Engineer: The target is the CRISPR system Cms protein Csm2 from Thermosediminibacteraceae: MQDNRMSNRGNQGGQDVNLLLDYVLKNIEIAINKEKDKRGDVLIKCAENFGEALKGVSYSKIRKVYNEAKRISREEFGDEAIYRLKFLKSLIAYTEGRFSELRKVKFSEVLSRAIDEAEKNEDNYKRFFDFFQAVIAYHRAKGGKE

The starting design is a 74-residue minibinder: MRREELRFRAERFLRNVDTEDDPFKFAIRLLVPGFDVEEPDGEAFERFFRSEGFSSARDFLRAFVREYLAVLRR

Folding the sequences together gives this model.
């Protein structure tokens, strides 16, 4: 019988997080661009990697940003929704400034670039919220803190 | 929040932005009521509004809310 080691013993080296984040930083615009990623393969891979990179961050630290994103997602794509997305970038930057662990995984850079792509058309707009929801789901699936 | 209430809050923000000590916290309280701001943010928000081409949080927020209000009034 194999016993699993505790995941919190620091066996997750900086190299693993850096590789996860490197993929996300290279591909985030593709992940949100429905035309370039029609099947959602890049979307899901980015979300899985970013969710895993975030697992050392308590969900409580990102919940308010995610909840605001969910509220915006109920708006139809258009000028009003775009302005709410633009303001969300400032809330994300504020949140990153409060928590150094978010800065270490480039939380604001990733999400701001995703939002910039989301503003371009309705398909990408919907992809951003799918992405953020998937990130939260993978955060929990990968053992992310509450 | 209903569009009409959001428009009213945006108008209130613009009337008071020049005299608020922490205009970012004020904007969030009015326009994003579910998002509590516990401490003033200096460096992270400063980097953000400077990347948007503004030299102060107050100038950024005034310009942003003015444009947002124009959309809300359509």
């Amino acid at each position: 019988m194999q016993d699993n080691r505790m995941s919190n013993r620091g066996n997750q080296g900086g190299q693993d997080v850096n590789l996860l984040l490197d993929y996300v930083l290279k591909n985030i615009e593709i992940a949100i661009n429905k035309e370039k990623d029609k099947r959602g393969d890049v979307l899901i891979k980015c979300a899985e990697n970013f969710g895993e990179a975030l697992k050392g961050v308590s969900y409580s630290k990102i919940r308010k940003v995610y909840n605001e994103a969910k509220r915006i997602s109920r708006e139809e794509f258009g000028d009003e929704a775009i302005y709410r997305l633009k303001f969300l970038k400032s809330l994300i930057a504020y949140t990153e400034g409060r928590f150094s662990e978010l800065r270490k995984v480039k939380f604001s850079e990733v999400l701001s670039r995703a939002i910039d792509e989301a503003e371009k058309n309705e398909d990408n707009y919907k992809r951003f919220f799918d992405f953020f929801q998937a990130v939260i789901a993978y955060h929990r699936a990968k053992g992310g803190k509450e | 929040m209903r569009r009409e209430e959001l428009r009213f809050r945006a108008e209130r923000f613009l009337r008071n932005v020049d005299t608020e000590d922490d205009p970012f916290k004020f904007a969030i309280r009015l326009l994003v009521p579910g998002f509590d701001v516990e401490e003033p943010d200096g460096e992270a928000f400063e980097r953000f509004f400077r990347s948007e081409g503004f030299s102060s949080a107050r100038d950024f927020l005034r310009a942003f809310v003015r444009e947002y209000l124009a959309v809300l009034r359509r």

How does it sit?

Analyst: It lies against the target's helices. Binder helices 2, 3 and 4 and a loop cover target Tyr83, Phe87, Ser90, Leu91 and Tyr94, while binder Arg3, Glu38 and Arg74 form salt bridges with target Glu80, Arg98 and Asp79. All structures and outcomes here are computed, not measured.

Engineer: What do Phe26→Glu in helix 2 and Phe64→Met in helix 4 do?

Analyst: This variant is predicted to bind far worse. Binder position 26 has no stable target contact either way. Met64 keeps target Phe87, loses Lys86 and trades packing on Tyr83 for a backbone hydrogen bond. Glu26 might disturb the binder's fold, but neither replacement is isolated.

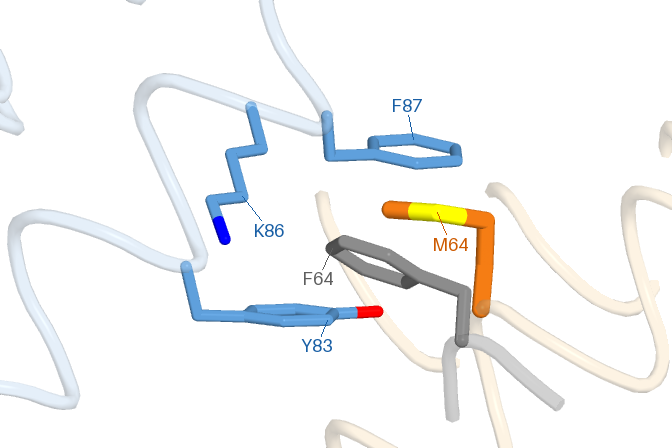
Phe64→Met beside target Tyr83, Lys86 and Phe87, with the old side chain gray, the new orange and the target's residues blue. Dashes in these pictures mark polar contacts in a single prediction; some don't hold up in repeat predictions, and the text doesn't count them.

Engineer: And Phe64→Met with Ile28→Val in helix 2 and Ala44→Ser in helix 3?

Analyst: That is predicted to bind better and becomes the baseline. Ser44 hydrogen-bonds to target Glu96, whereas alanine only grazed Ala93 and Gly97. Met64 packs against target Tyr83 and Phe87, while the smaller Val28 eases away from Phe87 and Leu91. The credit cannot be divided, though Glu26 now looks the likelier earlier problem.

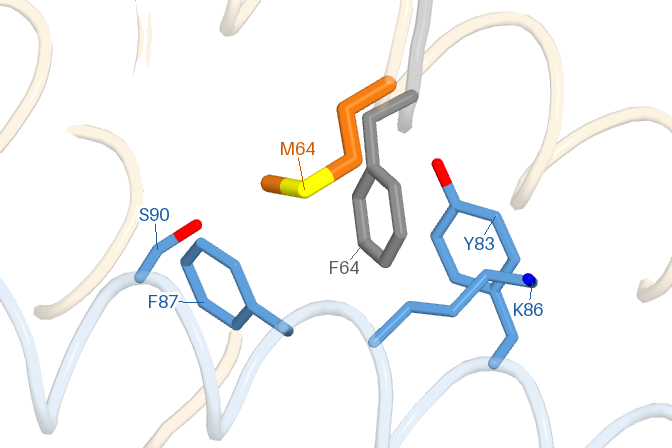
Phe64→Met near target Tyr83, Lys86, Phe87 and Ser90.

Engineer: What about Val37→Pro in the loop and Phe48→Tyr in helix 3?

Analyst: Predicted binding is far worse, with no reliable placement. Val37 had rested on target Tyr94, and Phe48 on Lys89, Ser90 and Ala93. Proline may distort the loop, or the added hydroxyl may not fit.

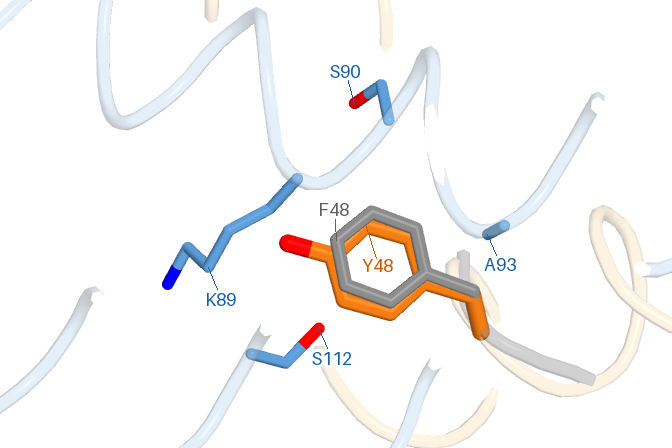
Phe48→Tyr near target Lys89, Ser90, Ala93 and Ser112.

Engineer: Ser44→Thr, Val71→Ile in helix 4, and Arg74→Leu at the tail?

Analyst: They are predicted to bind far worse, and the pose is uncertain. Leucine cannot keep arginine's salt bridge to target Asp79. Extra bulk might also upset Ser44's bond to target Glu96 or Val71's fit against Asp79 and Glu80.

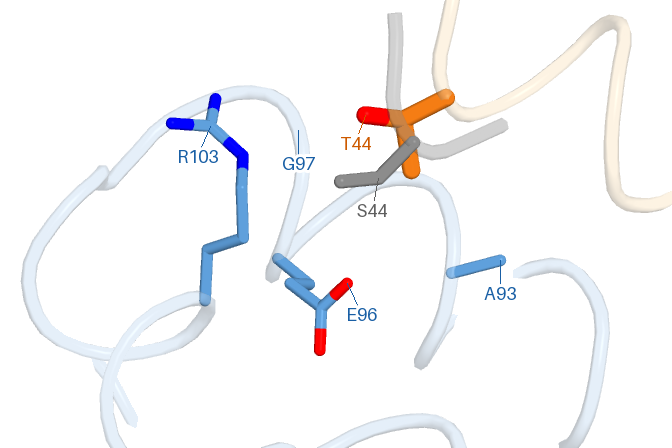
Ser44→Thr near target Ala93, Glu96, Gly97 and Arg103.

Engineer: Suppose Val71→Ile comes with Asp36→Glu in the loop?

Analyst: The pair is predicted to bind better and is carried forward. The larger Ile71 adds target Tyr83 to its contacts, and binder Val28 and Leu61 settle onto Phe87. Glu36 gives up the salt bridge to target Lys64, so improved packing is the plausible explanation.

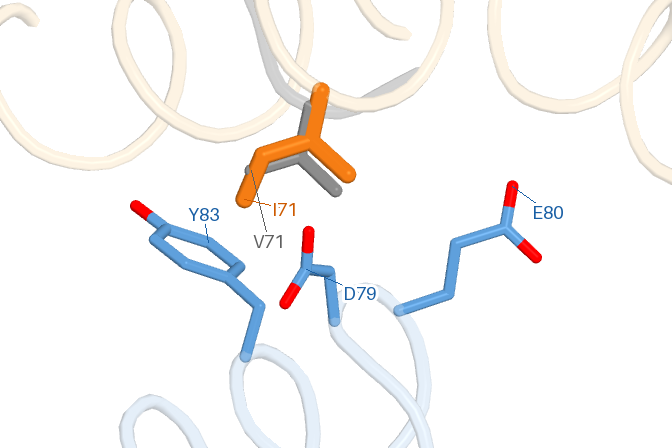
Val71→Ile beside target Asp79, Glu80 and Tyr83.

Engineer: How do Phe24→Glu in helix 2 and Ile71→Glu fare?

Analyst: They are predicted to bind far worse, with no dependable pose. Phe24 had covered target Ser90, Leu91 and Tyr94, a poor place to bury charge. Glu71 would face the target's acidic Asp79 and Glu80, probably causing repulsion.

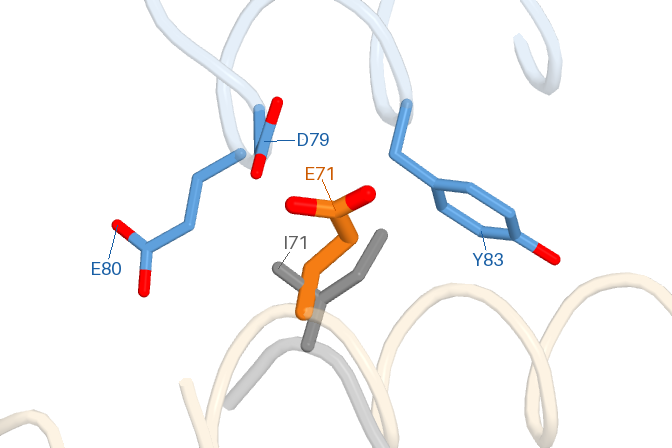
Ile71→Glu, laid onto the earlier design's pose, beside target Asp79, Glu80 and Tyr83.

Engineer: And Leu61→Met in helix 4?

Analyst: This variant is predicted to bind far better and becomes the baseline. Both side chains touch target Phe87, but binder Val28 now reaches Leu91, and binder Leu31 gains packing on Tyr83 and a backbone hydrogen bond to Arg84. Flexible, unbranched methionine may let helix 2 seat more closely.

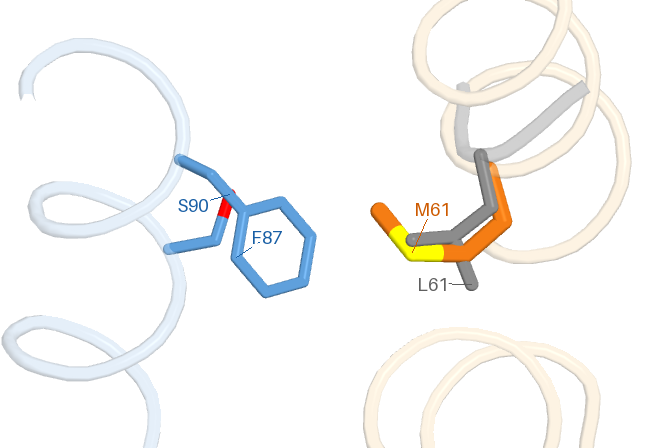
Leu61→Met near target Phe87 and Ser90.

Engineer: What does the reversal Met64→Phe do?

Analyst: It is predicted to bind worse, so methionine stays. The ring adds packing on target Lys86, but the backbone bond to Tyr83 goes, along with binder Glu67's salt bridge to Lys86 and Leu31's contacts with Tyr83 and Arg84. The rigid ring may crowd its neighbors.

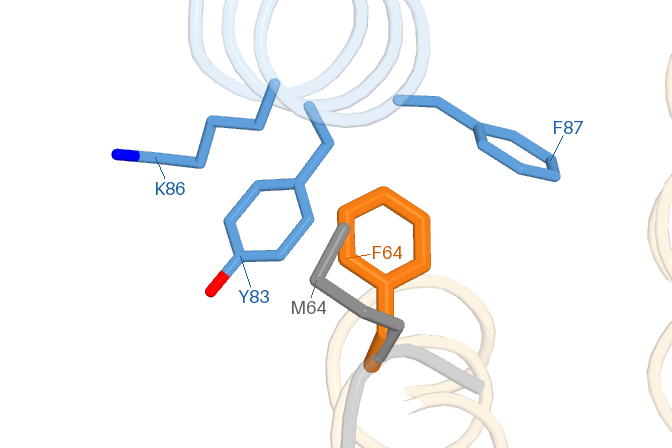
Met64→Phe beside target Tyr83, Lys86 and Phe87.

Engineer: Glu67→Arg, also in helix 4?

Analyst: Binding is predicted to be far worse. Glutamate lay against target Tyr83 and paired with Lys86. Arginine keeps neither contact, probably repelled by the lysine, and binder Leu31 loses its hold too.

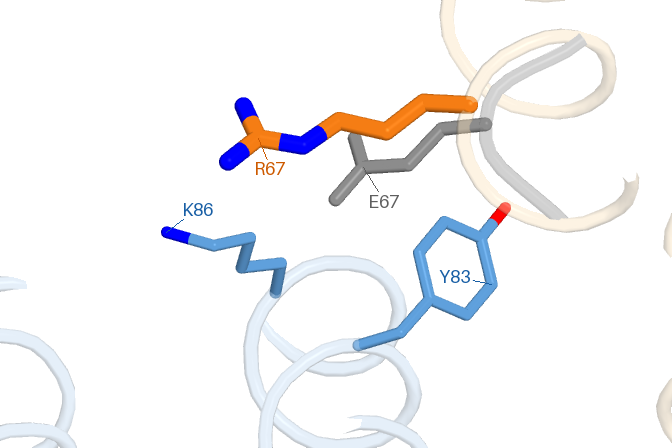
Glu67→Arg near target Tyr83 and Lys86.

Engineer: What about Val32→Ile and Glu36→Asn in the loop, plus Tyr68→Leu in helix 4?

Analyst: Together they are predicted to bind far worse. The loop residues keep the same partners. Binder Leu68 still touches target Tyr83 but loses tyrosine's packing and hydrogen bond with Arg84, making it the main suspect, though unproven.

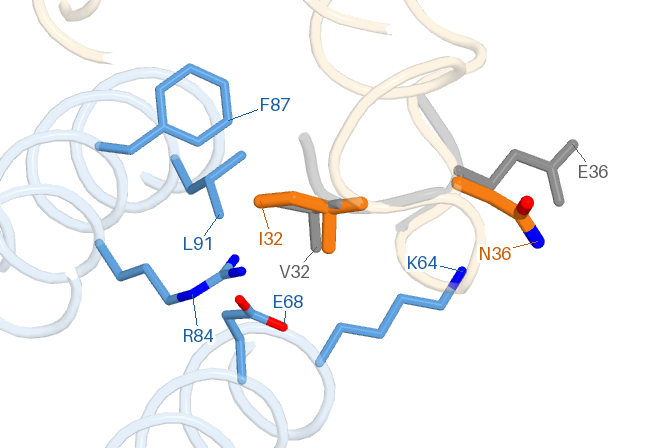
Val32→Ile and Glu36→Asn near target Lys64, Glu68, Arg84, Phe87 and Leu91.

Engineer: Asp41→Glu in the loop, with Met64→Gln and Ile71→Gln?

Analyst: The prediction is far worse binding. Glu41 gains contact with target Arg98, but Gln64 stops packing on Tyr83 and Phe87, and Gln71 only skims Asp79, Glu80 and Tyr83. Polar amides seem poor substitutes for hydrophobic cover.

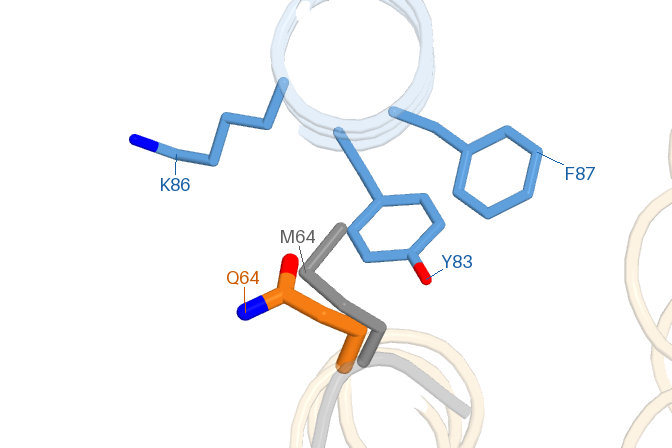
Met64→Gln beside target Tyr83, Lys86 and Phe87.

Engineer: And Phe45→Val in helix 3?

Analyst: It is predicted to bind far worse. The ring lay across target Ser90 and Ala93, whereas valine touches Tyr94 instead, and binder Ser44 loses its bond to target Glu96. Those small target residues probably need a large partner.

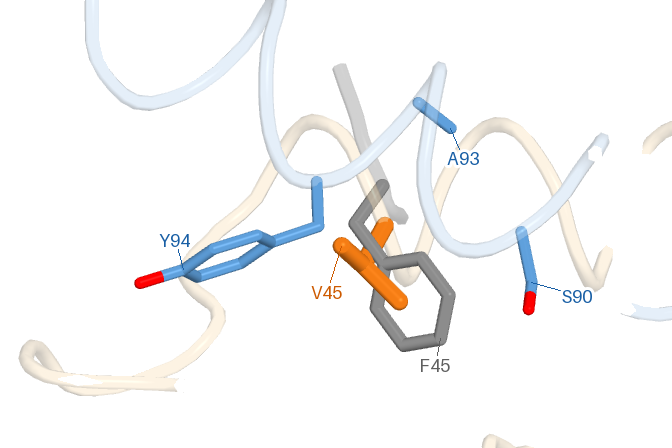
Phe45→Val near target Ser90, Ala93 and Tyr94.

Engineer: How about Phe35→Val in the loop?

Analyst: That variant is predicted to bind far worse. Phenylalanine spanned target Lys64, Val65, Leu91 and Tyr94. Valine reaches only Leu91, apparently too short to anchor the loop.

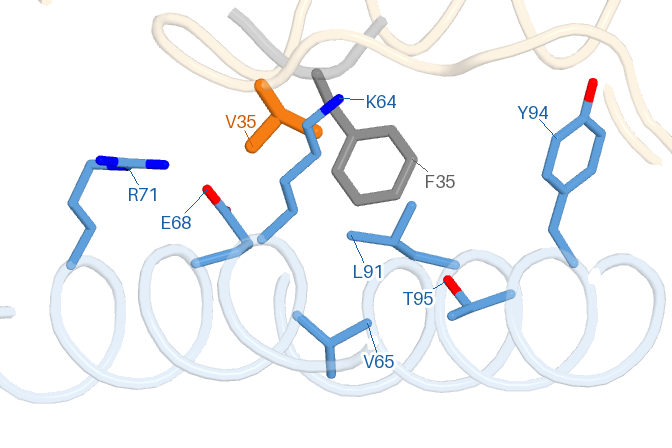
Phe35→Val among target Lys64, Val65, Glu68, Arg71, Leu91, Tyr94 and Thr95.

Engineer: What if Glu67→Arg comes with Glu39→Ser in the loop and Phe60→Gln in helix 4?

Analyst: The combination is predicted to bind far worse. Binder positions 39 and 60 only brush the target before and after. Arg67 again loses target Tyr83 and Lys86, which could suffice, given its effect alone.

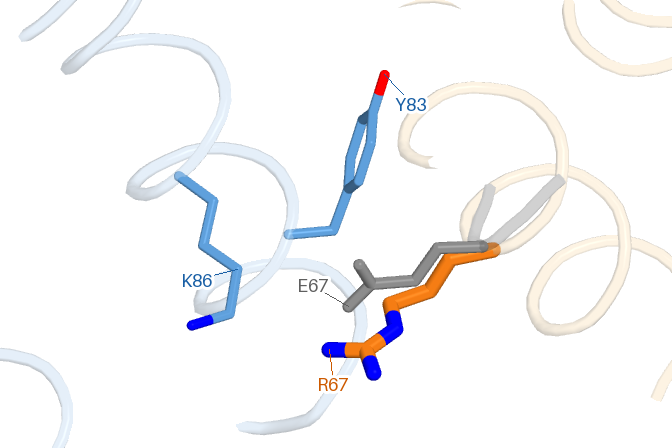
Glu67→Arg beside target Tyr83 and Lys86.

Engineer: Phe24→Leu, Val32→Ser and Met64→Phe?

Analyst: These are predicted to bind far worse. Leu24 loses target Ser90, and Ser32 gains a hydrogen bond to target Glu68 but loses Leu91. Phe64 again touches target Lys86 while binder Glu67's bridge to it disappears. New salt bridges elsewhere apparently cannot offset these losses.

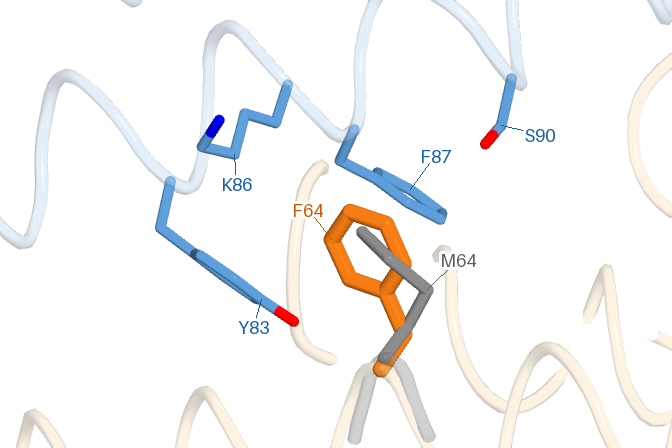
Met64→Phe near target Tyr83, Lys86, Phe87 and Ser90.

Engineer: And Glu36→Ile with Met64→Thr?

Analyst: Far worse binding is predicted. Binder position 36 hardly meets target Lys64 either way. The short Thr64 keeps target Tyr83 but misses Phe87, as does binder Leu31 now, suggesting that reach matters here.

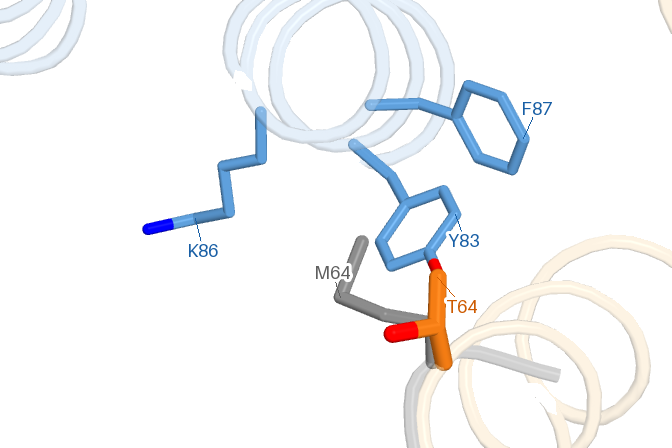
Met64→Thr beside target Tyr83, Lys86 and Phe87.

Engineer: What does Phe24→Val do?

Analyst: It is predicted to bind far worse. Valine keeps target Tyr94 but loses Ser90, and binder Val28 lifts off Phe87 and Leu91. The large ring probably helps seat helix 2.

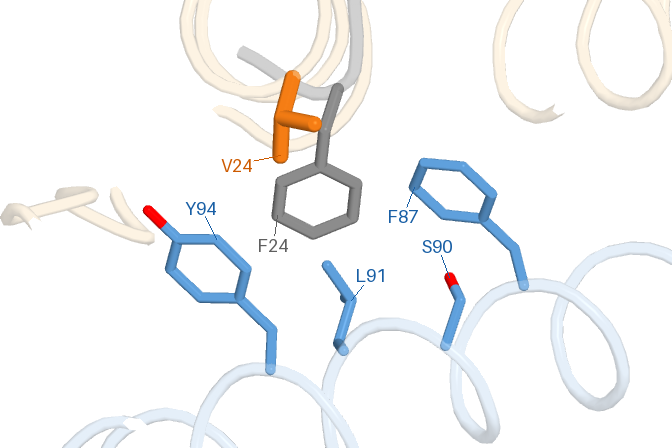
Phe24→Val near target Phe87, Ser90, Leu91 and Tyr94.

Engineer: Which design comes out best overall?

Analyst: The baseline carrying Ile28→Val, Asp36→Glu, Ala44→Ser, Leu61→Met, Phe64→Met and Val71→Ile. It is predicted to bind far better than the start, with a confidently modelled interface: MRREELRFRAERFLRNVDTEDDPFKFAVRLLVPGFEVEEPDGESFERFFRSEGFSSARDFMRAMVREYLAILRR

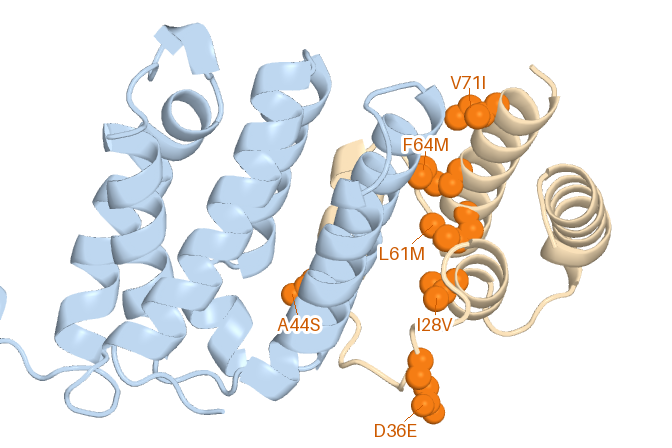
The whole final complex, with the target pale blue, the binder pale orange and side chains that differ from the start as orange spheres.

Engineer: So what does this target want from a binder?

Analyst: The predictions favor hydrophobic cover from target Tyr83 and Phe87 through to Tyr94. Single replacements support phenylalanine at binder positions 24, 35 and 45, flexible methionine at 61 and 64, and glutamate at 67 facing target Lys86. Grouped replacements give weaker support for binder Ile71, Tyr68 against target Arg84, and Ser44 beside target Glu96. Binder Leu31, though never replaced, loses contact with target Tyr83 in many poorer variants, so its seating looks worth preserving. The predictions argue against shrinking the aromatic anchors, putting polar or charged side chains at packing positions, and facing target Lys86 with a positive charge.